# Antibody substitutions around an exposed tryptophan on a NifU family protein

A tryptophan sat next to an arginine on a helical face of the target, a NifU family protein from a Chlorobiota bacterium. The binder was an antibody Fv directed at that face. All structures and binding changes came from computational modelling, and none was measured.

Target sequence: MNNDNVIERIQSILSQIRPTLKKDGGDIEFVRYEEDIGVVEVRFLGQCAQCPMQLMTLRAGVERWLLAGIPSLKRIEAVR

Starting Fv: VH: EVQLVESGGGLVQPGGSLRLSCAASGFTLRNTPMSWVRQAPGKGLEWVATIMTDDDDKYYLDSVKGRFTISRDSSKNTLYLQMNSLRAEDTAVYYCAPGTSREDDYWGQGTLVTVSS VL: DIQMTQSPSSLSASVGDRVTITCKASQNILELLAWYQQKPGKAPKTLIYLASNLQTGVPSRFSGSGSGTDFTLTISSLQPEDFATYFCLQELSGSPTFGQGTKVEIK

Structure prediction before any mutation:
């Protein structure tokens, strides 16, 4: 799978989970894909101020989906 | 070949502590989501804890939160479950498993924890 | 908590039968569902991930379908080695949840 296809797959997964994140006051954006080391950088937006239990639990779902759906990914990094 | 081997189970009294270990070979635990899953005798599967790609990103079953701690030592390629304040309901076979279901995942053989007076 | 309800809890079938097991989630879990097989005294084995992707080494008579809240595992022609207990698992939340299991027995 070439680099453009991987990025399209990442964006497809993110677009599918975005409505669920928005229900809990969050969002997510793609930052970059570092092909050489298999890392995708994303930025999580929004939050519960003191105890973002639901949003934090959905972060795990995003990581699981990306890792399972894109074999070339080694890890996901949340950037600021 | 990928292999996960659990150890550290045994008989313990209520209120006691145990530390389970899961030695991994054939892949590196560094930045790999990992879980502990348990099964009480004659019962179904129950997820217990997950550590994600970031070591600080941990999730627990509500009934074990505050009592159990998942961790890993990347230098030893070993996952741990520290279990404190054990209760009879924690009696189960504990499995080490990948933290996400994906191609070529594997589970360990399990280690039995029995909590009984 | 996202609850997973499997149906049936058990079934009896003969070799060669088509077997269908369903899993219903208490809320939308998108496609983040996996299916596992467990034989007595053994660790579970992954069959399906992301609702429909067949795990490496799993026979093609196994298939998974569904998204959202309703999911199905199908065994197109049951074989002697398929008599086992089957579990679904949702993986959307940080706290994954198993269904209660479905025991497939010899008729």
């Amino acid at each position: 799978m070439n680099n453009d296809n991987v990025i399209e797959r990442i964006q497809s997964i993110l677009s599918q989970i975005r409505p669920t994140l928005k229900k809990d006051g969050g969002d997510i954006e793609f930052v970059r894909y570092e092909e050489d080391i298999g890392v995708v950088e994303v930025r999580f937006l929004g939050q519960c101020a003191q105890c973002p239990m639901q949003l934090m639990t959905l972060r795990a779902g995003v990581e699981r989906w990306l890792l399972a759906g894109i074999p070339s990914l080694k890890r996901i990094e949340a950037v600021r | 070949e990928v292999q996960l081997v659990e150890s550290g189970g045994g008989l313990v009294q209520p209120g006691g502590s145990l530390r389970l270990s899961c030695a991994a070979s054939g892949f590196t635990l560094r930045n790999t989501p990992m879980s502990w899953v348990r099964q009480a005798p004659g019962k179904g599967l129950e997820w217990v804890a997950t550590i994600m790609t970031d070591d600080d990103d941990k999730y627990y079953l509500d009934s074990v939160k505050g009592r159990f701690t998942i961790s890993r030592d990347s230098s030893k390629n070993t996952l741990y479950l520290q279990m404190n304040s054990l209760r009879a309901e924690d009696t189960a076979v504990y499995y080490c498993a990948p933290g996400t279901s994906r191609e070529d995942d594997y589970w360990g053989q399990g280690t039995l924890v029995t909590v009984s007076s | 908590d996202i609850q997973m309800t499997q149906s049936p809890s058990s079934l009896s079938a003969s070799v060669g039968d088509r077997v269908t097991i369903t899993c219903k989630a208490s809320q939308n879990i998108l496609e983040l569902l996996a299916w596992y097989q467990q034989k007595p005294g053994k660790a579970p084995k992954t069959l399906i991930y992301l609702a429909s992707n067949l795990q490496t080494g799993v026979p093609s008579r196994f298939s998974g379908s569904g998204s959202g809240t309703d999911f199905t595992l199908t065994i197109s022609s049951l074989q002697p080695e398929d008599f086992a207990t089957y579990f679904c698992l949702q993986e959307l939340s940080g706290s994954p949840t198993f269904g209660q299991g479905t025991k497939v027995e010899i008729k």

Numbering ran sequentially along each chain. Each mutant was built on the working design, the best so far, and compared with it.

## 1. VH T53S/G99S and VL G94N

VH T53 hydrogen-bonded to target E63 and packed against target R75. The backbones of VH G99 and VL G94 hydrogen-bonded to target R64 and T57, respectively.

In this mutant, the predicted interaction with the target was greatly weakened. No reliable pose emerged. Side chains may have crowded the close approach that the glycines allowed, but no substitution was isolated.

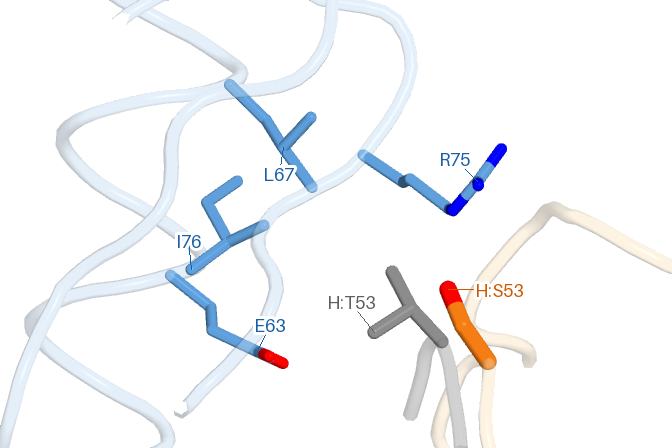
VH T53S, laid onto the earlier pose near target E63, L67 and R75, with the old side chain gray, the new one orange and target residues blue. Only one of the repeated predictions is pictured each time, with dashes for its possible hydrogen bonds; the text counts only contacts that most of the models share.

## 2. VH Y59I and VL L50F/L92Y

VH Y59 lay against target M56 and A60, hydrogen-bonding to the former's backbone. VL L50 touched target W65 and A68. VL L92 touched target L58 and shared a backbone hydrogen bond with target G61.

Predicted engagement of the target waned sharply, and the model could not place the Fv with confidence. Aromatic rings may have been too bulky for the leucine sites, or isoleucine a poor replacement for the flat tyrosine.

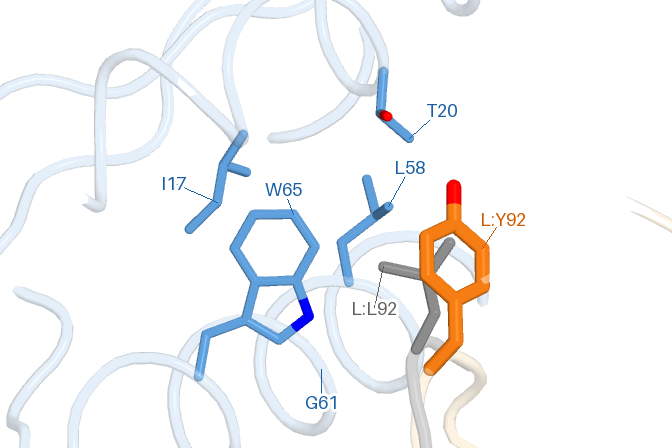
VL L92Y beside target L58, G61 and W65.

## 3. VH T100V and VL S93T

VH T100, in CDR-H3, rested on target R64 and L67 and hydrogen-bonded to the arginine's backbone. VL S93, in CDR-L3, bonded to target R64 through its own backbone.

Following these substitutions, the Fv was predicted to bind more strongly. VH V100 kept the packing without the hydrogen bond, and VH R102 lost its bond to the target L67 backbone. VL T93 kept its backbone bond and reached target T57. Added nonpolar contact plausibly outweighed the losses. Both substitutions entered the working design.

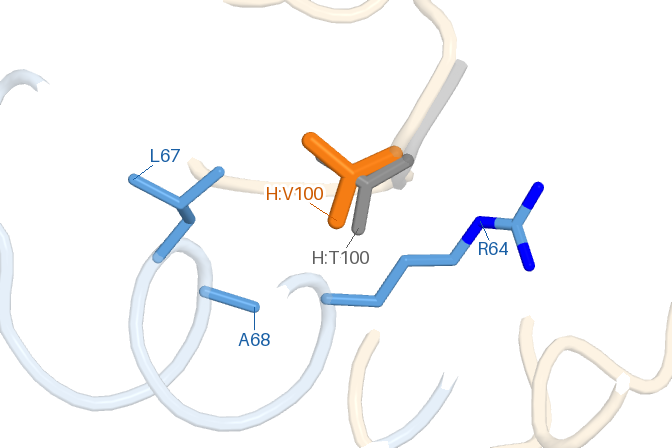
VH T100V with target R64, L67 and A68.

## 4. VL L92E/G94I

VL L92 met target L58 and G61, while VL G94 now only grazed target T57, A60 and R64.

This mutant was flagged as probably far looser than the working design. VL E92 lay against target W65 instead, and VL I94 against target T57. In CDR-L1, VL L30 and E31 lost packing on target I17 and W65, respectively. Added charge and bulk in CDR-L3 may together have unsettled the light chain's fit.

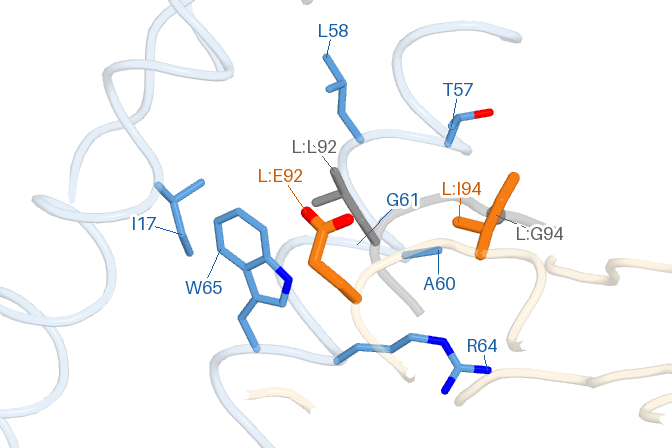
VL L92E/G94I among target T57, L58, G61, R64 and W65.

## 5. VH D57T and VL L92S

VH D57 formed a salt bridge with target R59 but also lay near the like charge of target E63. VL L92 provided nonpolar contact with target L58.

For this mutant, the modelled interface bound much worse, with no dependable pose. Losing the salt bridge, the leucine or both may have outweighed any relief of repulsion.

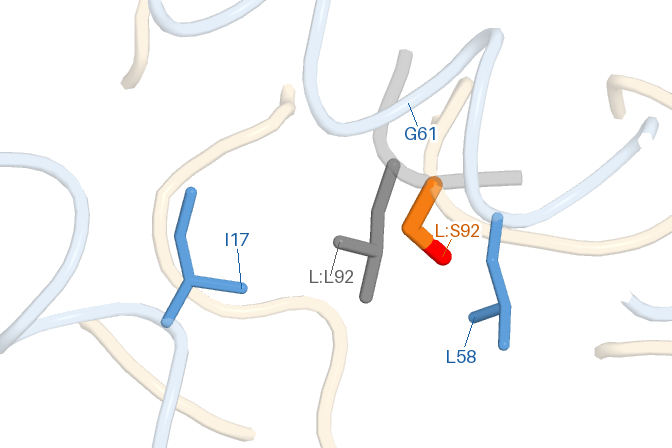
VL L92S near target I17, L58 and G61.

## 6. VL G94A

VL G94 skimmed target T57, A60 and R64, and the substitution added only a methyl group.

The resulting complex was likely looser than that of the working design. VL A94 packed against target T57, but VL L32 and L92 lost their contacts with target G61. Even a small side chain seemed to hold the light chain off the helix, consistent with the poor predictions for the mutants carrying asparagine or isoleucine here.

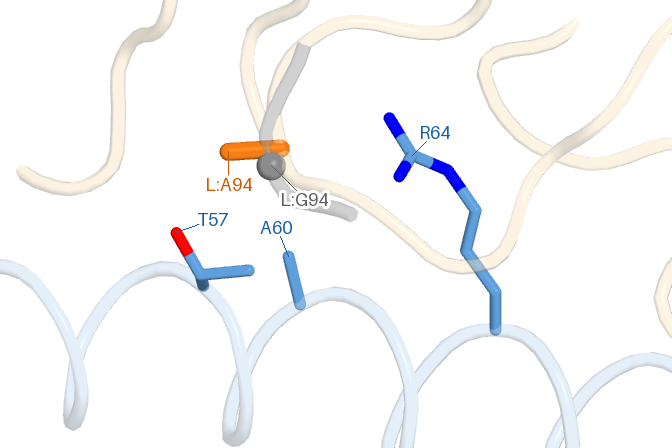
VL G94A facing target T57, A60 and R64.

## 7. VH D54R and VL E31I/P96E

VH D54 hardly reached target R59. VL E31 hydrogen-bonded to and packed against target W65, and VL P96 rested on target R64.

In this mutant, the predicted interaction was strengthened. VL E96 kept the packing and added a salt bridge to target R64, while VL I31 offered target W65 a nonpolar surface. VH R54 found no lasting partner, and VL L32 lost touch with target G61. Charge pairing and hydrophobic contact were plausible causes, though their contributions were not separated. All three substitutions were carried forward.

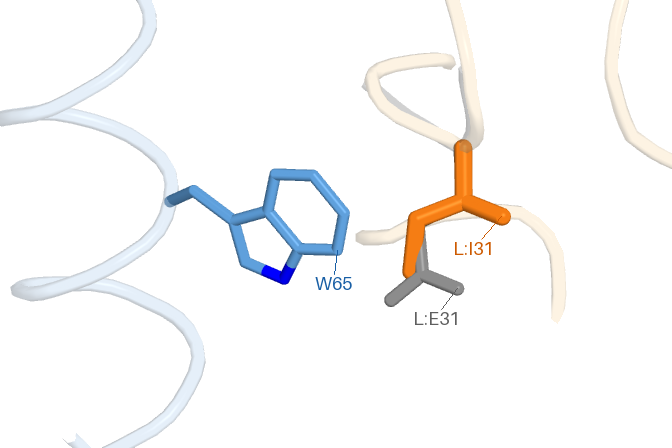
VL E31I against target W65.

## 8. VL L32N

VL L32, in CDR-L1, packed against target W65.

Predicted engagement by this mutant fell steeply. VL N32 still touched the tryptophan, and VH T50 gained a hydrogen bond to target R64. However, VL E91 lost its hold on that arginine, and VL L92 lost its backbone bond to target G61. The leucine's shape and nonpolar surface probably helped seat neighbouring CDR-L3.

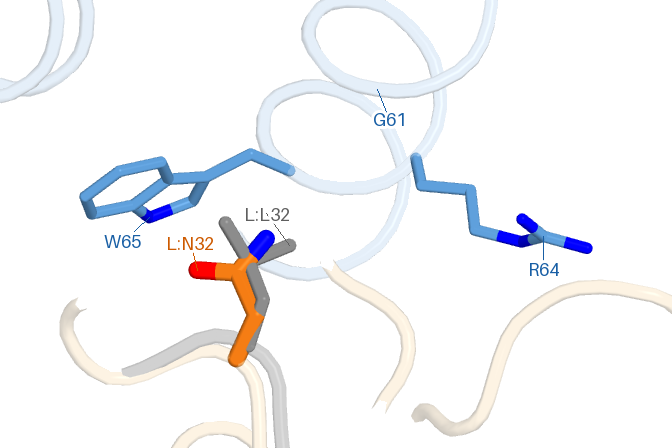
VL L32N with target G61, R64 and W65.

## 9. VL L30T/Y49F

VL L30 touched target I17 and W65, and framework residue VL Y49 touched target A68.

Following these substitutions, the Fv was expected to bind about as strongly as before. VL T30 retained only the tryptophan contact, VL F49 stayed on target A68, and VL L32 regained target G61. Neither the reach to target I17 nor the tyrosine hydroxyl appeared essential. The working design was unchanged.

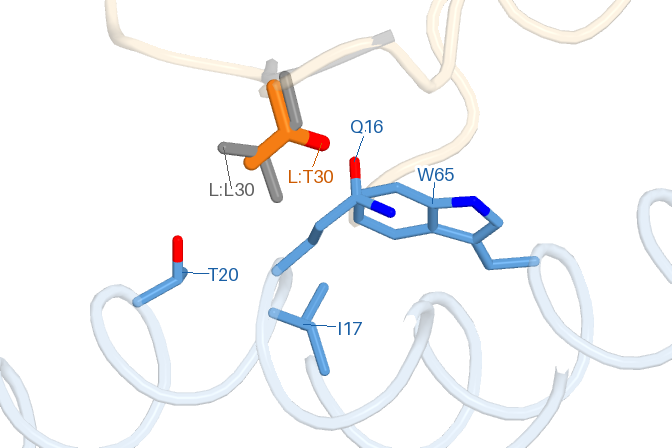
VL L30T near target Q16, I17, T20 and W65.

## 10. VL L32K

Here the leucine resting on target W65 gave way to a long, positively charged side chain.

The mutant was flagged as probably much looser than the working design, and it yielded no trustworthy pose. Lysine can pair with an aromatic ring, but here it may have buried a charge near target R64 while giving up the leucine's compact fit.

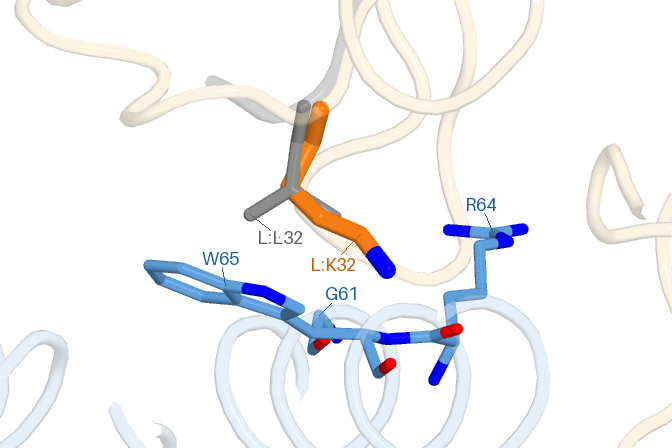
VL L32K, laid onto the earlier pose beside target G61, R64 and W65.

## 11. VH R102H and VL E91R/S95R

VH R102 touched target A68. VL E91 packed against target R64 and bonded to it through the backbone, while VL S95 brushed target T57.

For this mutant, the interface was predicted to bind far worse. VH H102 touched target L67 and A68, and VL R95 made no stable contact. VL R91 put positive charge beside target R64, which lost its bond to the VL G94 backbone. Repulsion was a likely contributor, although it was not tested alone.

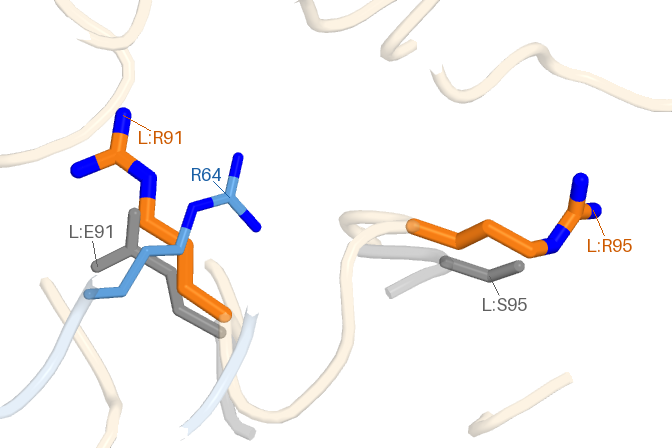
VL E91R/S95R with target R64.

## 12. VH T53P

VH T53, in CDR-H2, hydrogen-bonded to target E63.

The complex bearing proline was likely no different in strength from that of the working design. VH P53 packed against target E63 and R75, while VH N31 lost target R75 and VH M52 lost target A60. New packing apparently offset the losses, suggesting that the hydrogen bond was replaceable. Threonine was retained.

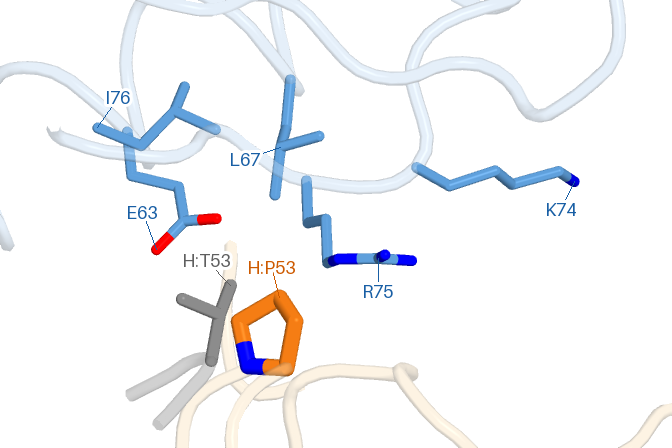
VH T53P near target E63, L67, K74 and R75.

## 13. VH N31H and VL L50V/L92N

VH N31 touched target R75, VL L50 spanned target W65 and A68, and VL L92 met target L58 and G61.

In this mutant, the computed interaction was severely weakened. VH H31 kept its contact, but VL V50 no longer reached the tryptophan and VL N92 only grazed target G61. VL E91 also lost its backbone bond to target R64. Reduced nonpolar coverage by the light chain probably outweighed new heavy-chain contacts with target R64 and L67.

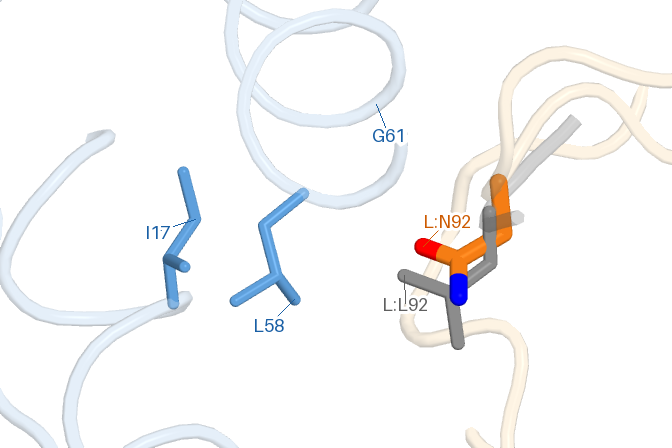
VL L92N near target I17, L58 and G61.

## 14. VH Y59D/G99Y/V100A

VH Y59 covered target T57 and A60 and bonded to the target M56 backbone. The VH G99 backbone bonded to target R64, and VH V100 packed against target R64 and L67.

Predicted engagement dropped heavily, and no convincing pose remained. The substitutions stripped packing surface from two positions and put a large ring at a close backbone contact, any of which could have been responsible.

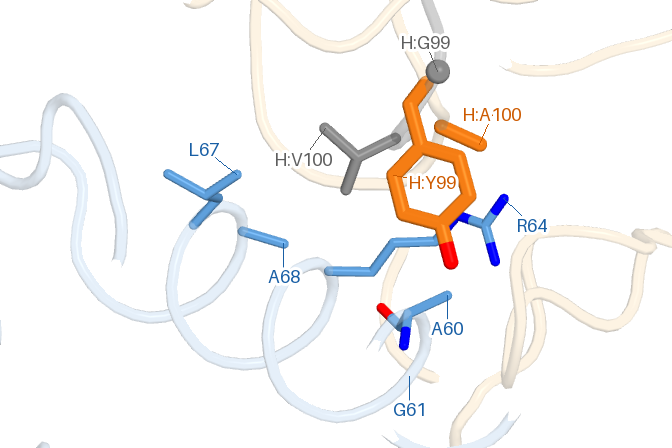
VH G99Y/V100A, laid onto the earlier pose near target R64, L67 and A68.

## 15. VH M52D and VL L32F/G94A

VH M52 lay across target A60, E63 and R64. VL L32 touched target W65, and the VL G94 backbone bonded to target T57 and R64.

Following these substitutions, predicted binding was much weaker. The pose shifted: VH D52 formed a salt bridge with target R64, and VL F32 touched target I17, G61 and W65, but VL A94 lacked the backbone bonds. VH T53 and P33 also lost target E63 and L67, respectively. The new contacts evidently did not compensate, and G94A had already been unfavorable alone.

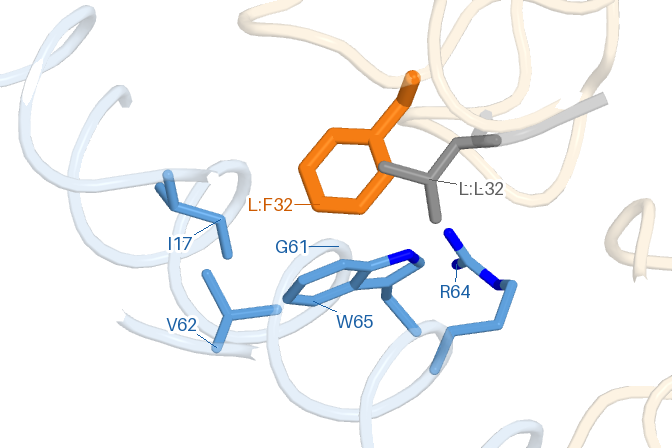
VL L32F among target I17, G61, R64 and W65.

## 16. VH T50V and VL L32Y

VH T50 lay just within reach of target R64, and VL L32 rested on target W65.

This mutant was flagged as probably far looser than the working design, with no well-defined pose. Tyrosine may have overfilled the space beside the tryptophan, in keeping with the phenylalanine mutant, though an effect of VH V50 could not be excluded.

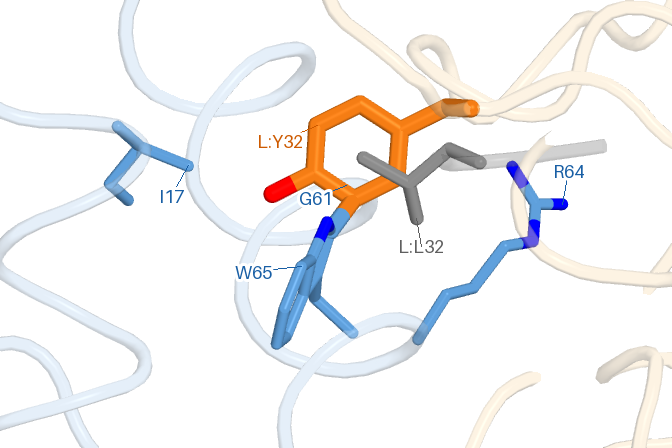
VL L32Y beside target I17, G61, R64 and W65.

## 17. VH Y59F

VH Y59 packed against target T57 and A60 and hydrogen-bonded to the target M56 backbone. The substitution removed only its hydroxyl.

For this mutant, the modelled interface bound better. VH F59 packed against all three residues. VH D57 touched target M56, paired with target R59 and no longer sat near target E63, although VL L92 lost its bond to target G61 and VL T93 left target T57. The patch seemed to suit a nonpolar ring, consistent with the poor showing of the mutants carrying isoleucine or aspartate here. The substitution was kept.

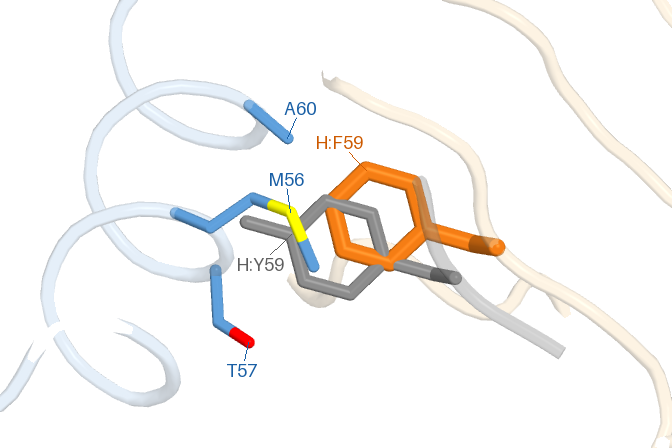
VH Y59F against target M56, T57 and A60.

## The resulting design and what the predictions favored

The best design was mutant 17, carrying VH D54R/Y59F/T100V and VL E31I/S93T/P96E. It was predicted to bind far better than the starting Fv, with a confidently modelled interface.

Final Fv: VH: EVQLVESGGGLVQPGGSLRLSCAASGFTLRNTPMSWVRQAPGKGLEWVATIMTRDDDKFYLDSVKGRFTISRDSSKNTLYLQMNSLRAEDTAVYYCAPGVSREDDYWGQGTLVTVSS VL: DIQMTQSPSSLSASVGDRVTITCKASQNILILLAWYQQKPGKAPKTLIYLASNLQTGVPSRFSGSGSGTDFTLTISSLQPEDFATYFCLQELTGSETFGQGTKVEIK

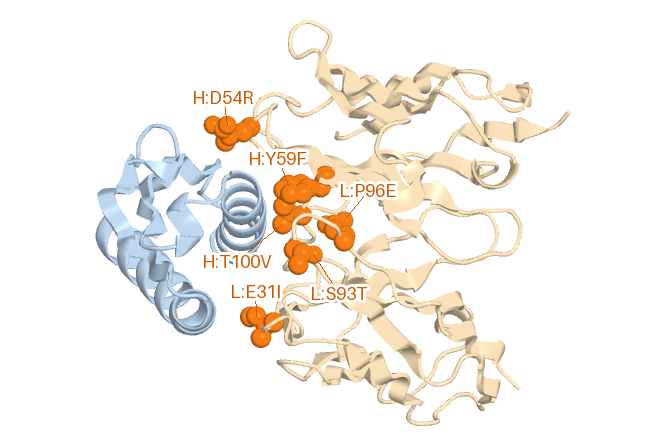
The whole final complex, with the target pale blue, the binder pale orange and side chains differing from the start as orange spheres.

The predictions favored surrounding target R64 with acidic side chains at VL 91 and 96 and backbone hydrogen bonds from VH G99 and VL E91, T93 and G94, with VH M52 and V100 packed alongside. Target W65 suited aliphatic partners at VL 31, 32 and 50, while VL 30 appeared tolerant. Target M56, T57 and A60 favored phenylalanine at VH 59, and target R59 paired with VH D57. Position VH 53 accepted threonine or proline.

The clearest changes to avoid, each predicted to weaken binding alone, were asparagine or lysine at VL 32 and even alanine at VL 94. Evidence from combined substitutions also argued against aromatics at VL 32, positive charge beside target R64, and replacing VH G99, VL L50 or VL L92.